The target is a DUF4258 domain-containing protein from the Microgenomates group, and the sequence may cover just one domain of it. Its site runs from the end of a helix, through a short loop and across several strands, mixing aromatic side chains with charged ones, mostly basic.

Target sequence: MNNKYGGLIWTDHVLSRMQERDIKQSDVLAAWRNPDSSRYNRSKRNWTYIRDFGKQKIGIIAKKNENNEWIMLSVWLKE

Starting antibody Fv: VH: QVQLQESGPGLVKPSETLSLTCTVSGSSAINFFLHWVRQPPGKGLEGLGVIKGNGKARYNSALMSRVTISKDNSKSQVSLKMSSLTAADTAVYYCARFVPPFHIGVWGQGTTVTVSS VL: DIQMTQSPSSLSASLGDRVTISCSASQGEDVPLNWYQQKPDGTVKLLIYYDDELESGVPSRFSGSGSGTDYTLTISSLQPEDIATYYCQQSGNFLITFGGGTKLEIK

The predicted pose of the binder on its target:
Amino acid sequence: MNNKYGGLIWTDHVLSRMQERDIKQSDVLAAWRNPDSSRYNRSKRNWTYIRDFGKQKIGIIAKKNENNEWIMLSVWLKE
Amino acid sequence: QVQLQESGPGLVKPSETLSLTCTVSGSSAINFFLHWVRQPPGKGLEGLGVIKGNGKARYNSALMSRVTISKDNSKSQVSLKMSSLTAADTAVYYCARFVPPFHIGVWGQGTTVTVSS
Amino acid sequence: DIQMTQSPSSLSASLGDRVTISCSASQGEDVPLNWYQQKPDGTVKLLIYYDDELESGVPSRFSGSGSGTDYTLTISSLQPEDIATYYCQQSGNFLITFGGGTKLEIK
Repeated sequence: MNNKYGGLIWTDHVLSRMQERDIKQSDVLAAWRNPDSSRYNRSKRNWTYIRDFGKQKIGIIAKKNENNEWIMLSVWLKE
Repeated sequence: QVQLQESGPGLVKPSETLSLTCTVSGSSAINFFLHWVRQPPGKGLEGLGVIKGNGKARYNSALMSRVTISKDNSKSQVSLKMSSLTAADTAVYYCARFVPPFHIGVWGQGTTVTVSS
Repeated sequence: DIQMTQSPSSLSASLGDRVTISCSASQGEDVPLNWYQQKPDGTVKLLIYYDDELESGVPSRFSGSGSGTDYTLTISSLQPEDIATYYCQQSGNFLITFGGGTKLEIK
């Protein structure tokens, strides 16, 4: 898994958690590009996206840094 | 590297159906959200609708009876159809790419449509 | 659909004036508000995103603020190149909605 993939920055923490949970970067990128719901947290300046793939849901928390780059802060999967 | 190009007729008659095409270059960009926005002469910007990468569309509720947005992945195109045209539909029509989460990141150059007898 | 009320619809101000433009939005908590500038030639540019973040290359005299459903675009010292129409924007369920616009002119 790459720290720069699909125009996003993936922290080592997120990639480690994804490996532990058998979550693919391509599935997360699909959820980022075509979410079913979104929520903006004003105090933290981050976004929550959720994509329902039917058998599973992928959730994402991401934030734009000062260099105009999107950072993946959290990823989860729920069956 | 996503580029958007609108095409279609510049002049159409009242009661007819407008058909516009947005050609998307930059490969997998067709898998993103795409919007149609218009601006009548001397008036404000108006969102017409959005189509997701999966082909699902949502429409401005004031126009939803007359507007259909669709995509053709084989041609990397998104289409706008608007029926029952009147002079009030005279506008510059733009396609635009939504950059997640919620701002427009790429605009097409726009195409002028005049609805006149 | 999100509904936004933008005021005033037009505004005349002198060079160097502090200008404020208001936007009242029907949805506030989970949808950020953006500001766009449309120059007289029709060119549309993003100025402010996520309520108060300045887009790259936008002069620091522009600022955004707001809470709840009420938002403000401020130009601290009006310059000749600021002649434009300004729009607030939100997206609810991914549908783009603009405010009615504020046409800014120089006295």

All structures and outcomes here are computed, and none has been tested at the bench. Numbering is sequential along each chain. Antibody residues are marked heavy or light, and unmarked residues belong to the target. Each design is made from, and compared with, the best so far, called the template.

At the start, heavy CDR-H1 and CDR-H2 meet the target from Arg33 to Asp36, while CDR-H3 lies against Trp47 and Tyr49. The light chain covers Pro35 to Tyr40, Trp47 and Trp70, and pairs acidic side chains with Arg39, Arg42 and Arg45.

## Design 1: heavy 53

Heavy G53P replaces a CDR-H2 glycine whose backbone hydrogen-bonds to Asn34. Versus the template, it is predicted to bind worse and is dropped. No reliable pose emerges. Proline restricts the backbone and lacks an amide hydrogen, which may unsettle the loop as it stands in this template.

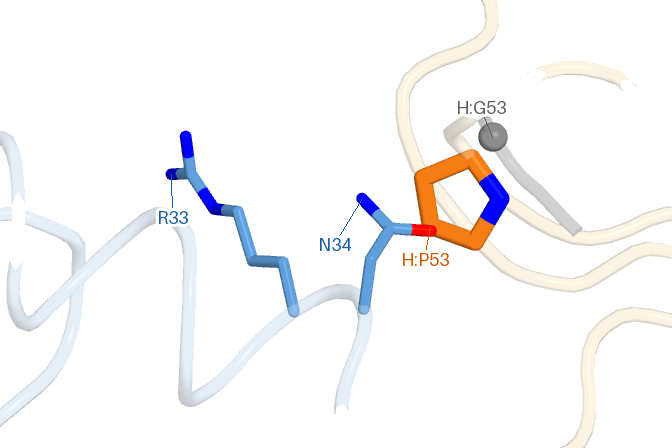
Heavy G53P is laid onto the earlier pose near Arg33 and Asn34, with the old side chain gray, the new one orange and target residues blue. The close-ups each come from a single predicted structure, whose polar contacts are dashed; only those that persist from model to model count as bonds in the text.

## Design 2: light 32 and 50

In light P32F/Y50M, the outgoing proline rests on Tyr40 and Trp47, and the tyrosine on Trp47 and Trp70. When these changes enter the template, predicted binding declines sharply, so neither is kept. The complex cannot be placed with confidence. Added bulk at light 32 or the missing ring at light 50 could spoil the fit to these aromatics.

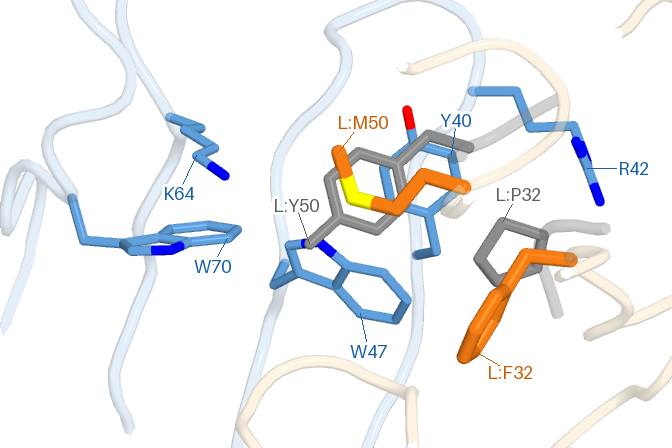
Light P32F/Y50M is shown with Tyr40, Arg42, Trp47, Lys64 and Trp70.

## Design 3: light 49, 51 and 53

Light Y49H/D51E/E53Q alters a framework tyrosine that grazes Lys64 and Asn68, along with acids salt-bridged to Arg42 and Arg45, respectively. The modelled binder is likely looser than the template, which stays. Its pose is uncertain. Lengthening one acid and neutralizing the other might weaken the arginine pairings, though the histidine could also contribute.

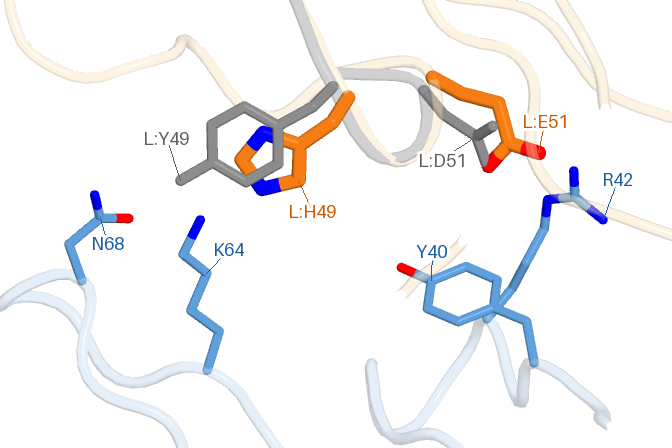
Light Y49H/D51E is overlaid on the earlier pose beside Tyr40, Arg42, Lys64 and Asn68.

## Design 4: heavy 53 and light 94

Heavy G53K with light F94S replaces the glycine bonded to Asn34 and a CDR-L3 phenylalanine lying along Pro35 to Ser38. Against the template, the pair is predicted to bind far worse and is discarded. No dependable pose is found. Serine probably cannot cover the same surface, and lysine adds positive charge near an already basic site.

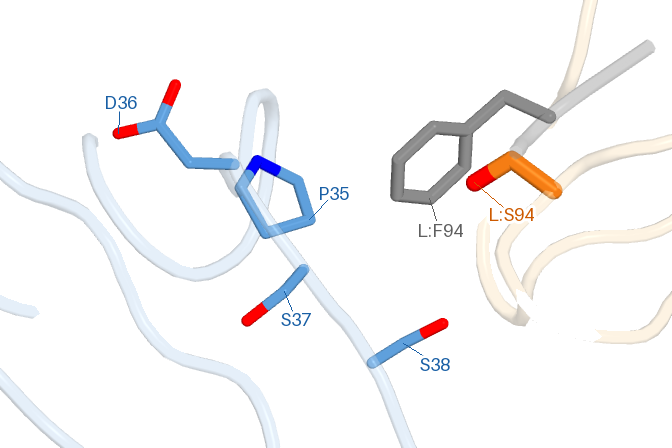
Light F94S is shown beside Pro35, Asp36, Ser37 and Ser38.

## Design 5: heavy 102 and light 29

Heavy F102E with light E29L changes a phenylalanine touching Trp47 and a glutamate whose backbone bonds to Arg42. With both introduced, predicted binding improves, and this design becomes the template. Heavy Glu102 forms a salt bridge with Lys64, while light Leu29 preserves the backbone bond. The new charge pair is a plausible cause, although neither change is tried alone.

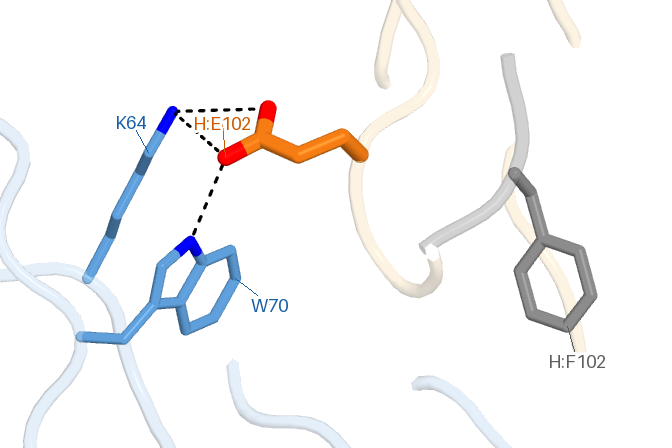
Heavy F102E appears near Lys64 and Trp70, with the old binder laid onto the new pose.

## Design 6: heavy 100 and light 50

Heavy P100V with light Y50R replaces a proline that brushes Trp32 and Tyr49, and a tyrosine now packed against Tyr40 and Trp47 and hydrogen-bonded to the latter. The computed result is a binder likely looser than the template, and it is set aside. The valine only skims Tyr49 and Trp70, while the arginine keeps Tyr40 but loses Trp47. A cation may be a poor substitute for a ring so near Lys64.

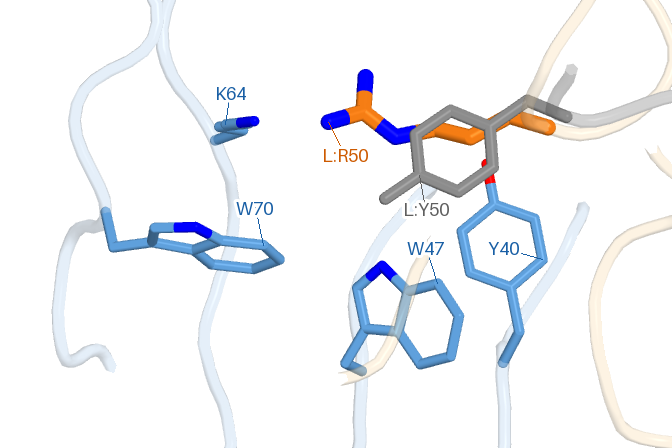
Light Y50R is shown among Tyr40, Trp47, Lys64 and Trp70.

## Design 7: light 50

Light Y50W changes only that tyrosine, the one against Tyr40 and Trp47. Compared with the template, it is predicted to bind better and is carried forward. The tryptophan packs against Trp47, Lys64 and Trp70, and neighboring light Asp51 gains packing on Arg42. The gain belongs to this single change, probably because the broader ring spans the patch well enough to outweigh the tyrosine's lost hydrogen bond.

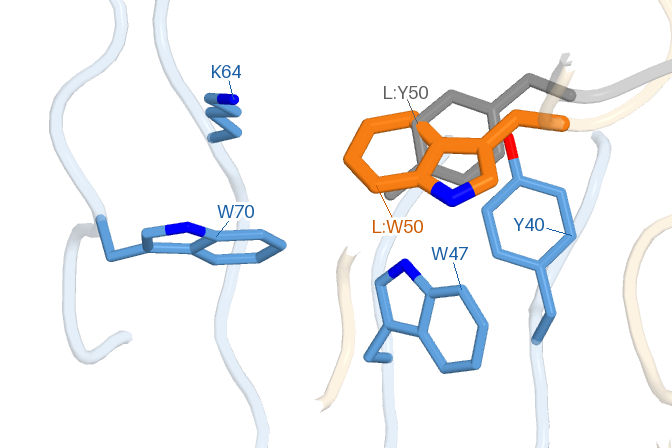
Light Y50W is drawn with Tyr40, Trp47, Lys64 and Trp70.

## Design 8: light 50, 51 and 94

Light W50F/D51Y/F94Y replaces that tryptophan, the aspartate paired with Arg42, and the phenylalanine on Pro35, Ser37 and Ser38. When these enter the template, predicted binding falls steeply, and all are dropped. There is no trustworthy pose to inspect. Tyrosine cannot supply the aspartate's salt bridge, but the smaller ring at light 50 and the hydroxyl at light 94 are also suspects.

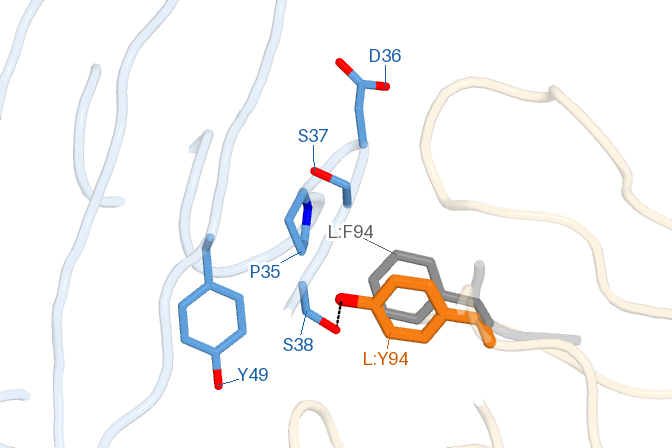
Light F94Y is shown with Pro35 to Ser38 and Tyr49.

## Design 9: light 29 and 50

Light L29A/W50F shrinks the leucine whose backbone bonds to Arg42 and the tryptophan contacting Trp47, Lys64 and Trp70. This binder is expected to be looser than the template and is not kept. Alanine retains the backbone bond, while phenylalanine reaches both target tryptophans but not Lys64. That suggests ring size matters, though a cost from losing the leucine cannot be excluded.

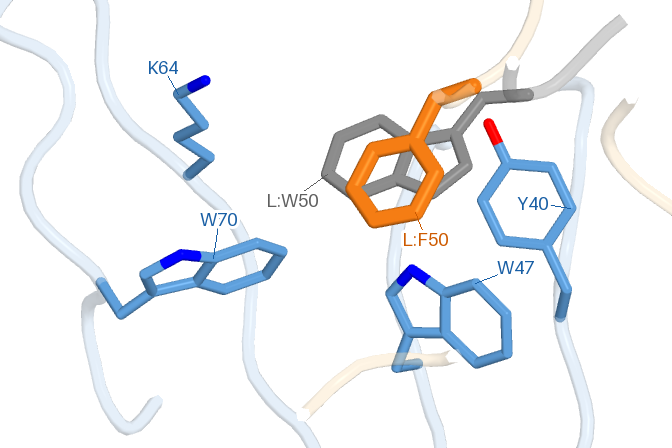
Light W50F is shown against Tyr40, Trp47, Lys64 and Trp70.

## Design 10: heavy 31 and light 29

Heavy N31A with light L29S changes an asparagine without a stable target contact and, again, the leucine at Arg42. Versus the template, the pair is predicted to bind worse and is left behind. The alanine grazes Arg33, the serine keeps the backbone bond, and the backbone of light Gly28 also bonds to Arg42. Elsewhere, heavy Arg58 loses its hydrogen bond to the Asp36 backbone. That loss may matter, but the local contacts do not explain the decline.

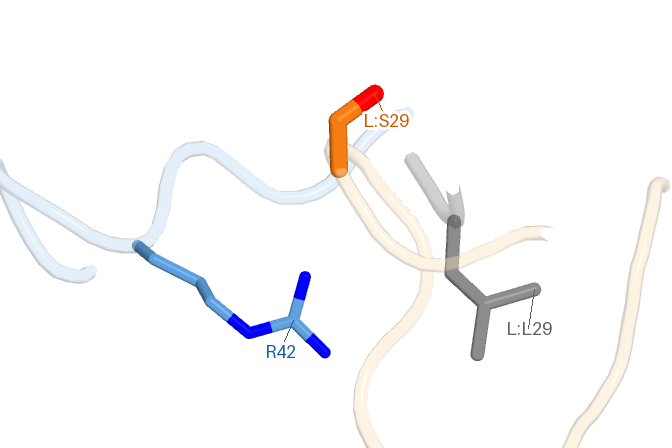
Light L29S is shown next to Arg42.

## Design 11: heavy 100 and 101

Heavy P100M/P101M replaces adjacent CDR-H3 prolines, the first on Tyr49 and the second nestled among Trp32, Trp47, Tyr49 and Trp70. With the methionines introduced, predicted binding declines, so the prolines stay. Heavy Met100 makes no lasting contact, and heavy Met101 retains only Tyr49. Compact proline rings probably both fit this aromatic cluster and hold the loop in shape, which flexible chains do less well.

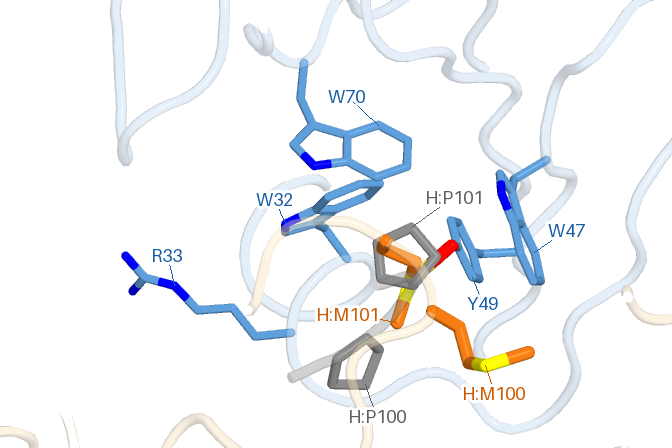
Heavy P100M/P101M is shown with Trp32, Arg33, Trp47, Tyr49 and Trp70.

## Design 12: heavy 54, light 30 and 31

Heavy N54D accompanies light D30N/V31S. The heavy asparagine packs on Asn34 and bonds to it through the backbone, the light aspartate touches Arg39 and pairs backbones with Tyr40, and the valine's backbone bonds to Arg42. The modelled binder is likely tighter than the template and replaces it. Those contacts all persist, and heavy Asp54 adds a salt bridge to Arg51. This may account for the gain, although the light changes are not tested separately.

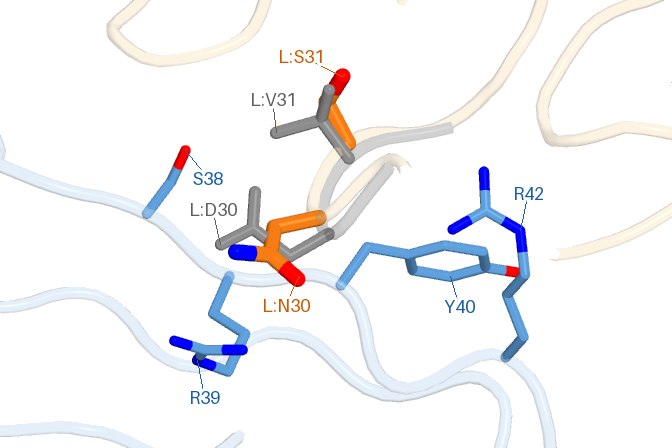
Light D30N/V31S is shown beside Ser38, Arg39, Tyr40 and Arg42.

## Design 13: heavy 33 and 101

Heavy F33S/P101N replaces the phenylalanine on Asn34 and Pro35 and the proline in the aromatic cluster. Relative to the template, it is predicted to bind far worse and is discarded. The serine has no consistent contact, and the asparagine keeps only Trp70. Packing also disappears between heavy Asn31 and Arg33, heavy Pro100 and Tyr49, and light Phe94 and Ser38. Trading nonpolar rings for small polar groups seems to loosen the wider interface.

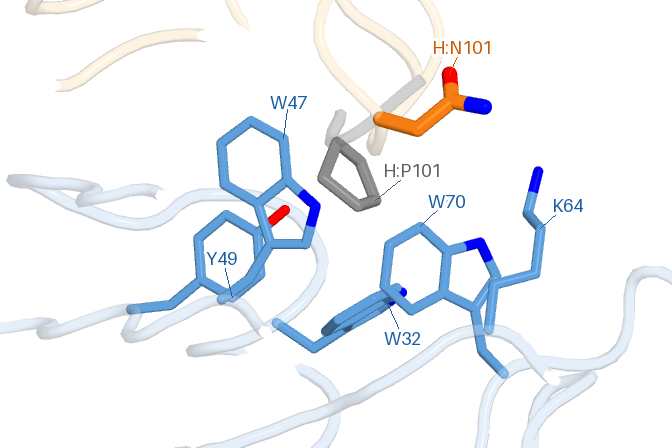
Heavy P101N is shown among Trp32, Trp47, Tyr49, Lys64 and Trp70.

## Design 14: heavy 53 and 103

Heavy G53P/H103P changes the glycine bonded to Asn34 and a histidine with no regular target contact. When the pair enters the template, predicted binding improves, and both are kept. Heavy Pro53 packs on Asn34 in place of the backbone bond, while heavy Pro103 stays off the target. Heavy Asn31 loses its packing on Arg33, heavy Phe33 its packing on Asn34, and heavy Lys56 its salt bridge to Asp36.

The contacts do not explain the gain, though stiffer loops might. Since heavy G53P alone fares worse in design 1, either its effect depends on the surrounding changes or heavy H103P outweighs its cost.

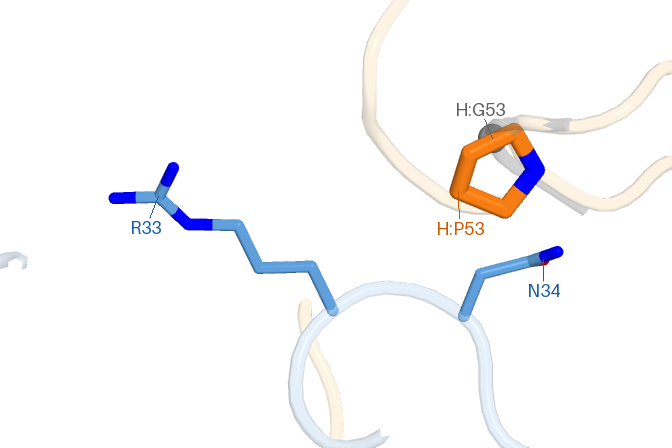
Heavy G53P is shown beside Arg33 and Asn34.

## Design 15: heavy 100 and 101, light 94

Heavy P100D/P101A with light F94Y replaces the proline skimming Tyr49, the proline in the aromatic cluster and the phenylalanine along Pro35 to Ser38. The binder is expected to be much looser than the template and is dropped. The aspartate still only grazes Tyr49, the alanine packs on Tyr49 alone, and the tyrosine holds Ser37 and Ser38 but loses Pro35 and Asp36. Thinner packing in both areas is the likely cause.

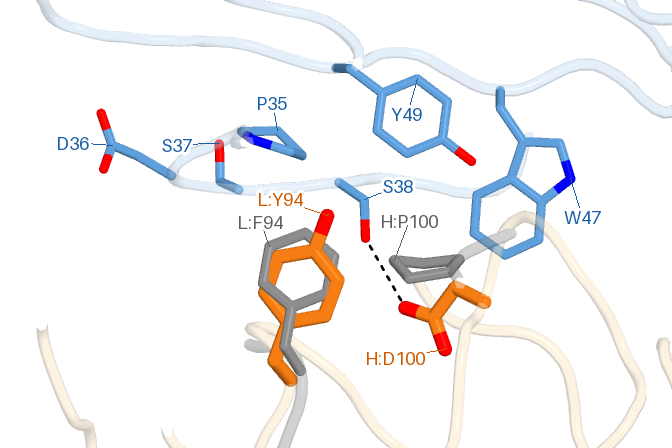
Heavy P100D and light F94Y are shown with Pro35 to Ser38, Trp47 and Tyr49.

## Design 16: heavy 54 and light 94

Heavy D54M with light F94L replaces the aspartate now packed and hydrogen-bonded against Asn34, and the same phenylalanine. Versus the template, the pair is predicted to bind far worse and is not adopted. Methionine only brushes Arg51, and leucine makes faint contact with Pro35 to Ser38. Heavy Lys52 and heavy Arg58 lose their hydrogen bonds to the Pro35 and Asp36 backbones, respectively. Hydrophobicity alone apparently cannot stand in for a polar partner and a flat ring.

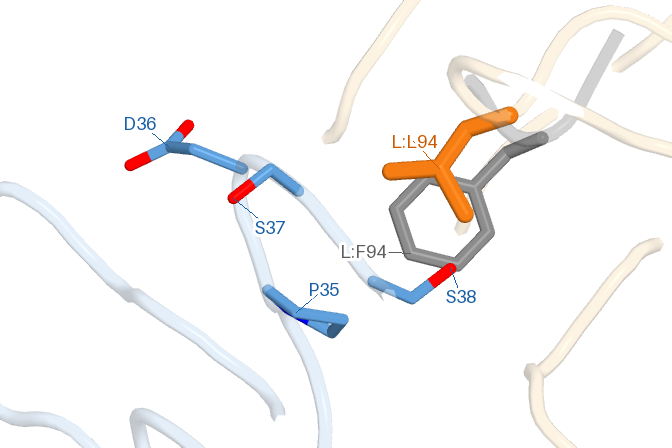
Light F94L is shown along Pro35, Asp36, Ser37 and Ser38.

## What the target wants

Design 14 is the best overall, with a confidently modelled interface and far better predicted binding than the start. It carries heavy G53P/N54D/F102E/H103P and light E29L/D30N/V31S/Y50W.

Final sequence: VH: QVQLQESGPGLVKPSETLSLTCTVSGSSAINFFLHWVRQPPGKGLEGLGVIKPDGKARYNSALMSRVTISKDNSKSQVSLKMSSLTAADTAVYYCARFVPPEPIGVWGQGTTVTVSS VL: DIQMTQSPSSLSASLGDRVTISCSASQGLNSPLNWYQQKPDGTVKLLIYWDDELESGVPSRFSGSGSGTDYTLTISSLQPEDIATYYCQQSGNFLITFGGGTKLEIK

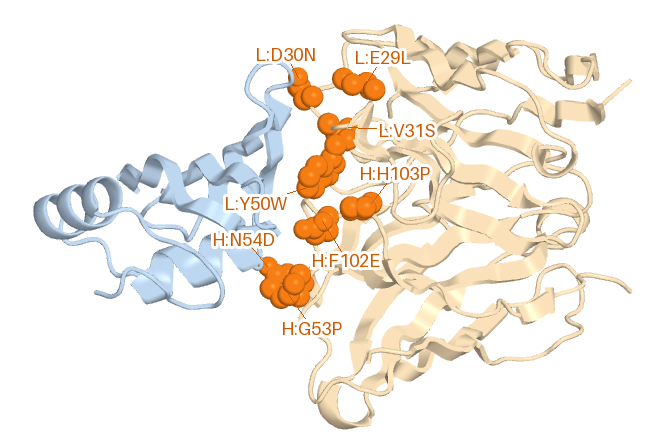
The whole final complex is shown with the target pale blue, the binder pale orange and side chains that differ from the start as orange spheres.

The predictions favor rings on the target's aromatic surface: tryptophan at light 50 across Trp47, Lys64 and Trp70, proline at heavy 101 among Trp32, Trp47, Tyr49 and Trp70, and proline at light 32 on Tyr40 and Trp47. They also favor phenylalanine at light 94 along Pro35 to Ser38 and at heavy 33 on Pro35. Only the tryptophan's benefit is isolated, so the other preferences are inferred from combined changes.

Around this core, the best model sets acids against basic residues, with heavy Glu102 at Lys64, light Asp51 at Arg42, and light Asp52 and light Glu53 at Arg45. Heavy Asp54 hydrogen-bonds to Asn34, and heavy Lys52 and heavy Arg58 hold Pro35 and Asp36. Light 29 to 31 bond to Tyr40 and Arg42 through the backbone, and these bonds survive side-chain changes, although both designs that shrink light Leu29 fare worse.

The predictions argue against smaller or basic residues at light 50, any tested substitute for light Phe94, even tyrosine, replacing the prolines at heavy 100 and 101, and altering the CDR-L2 acids. They support proline at heavy 53 only in the later template, alongside proline at heavy 103.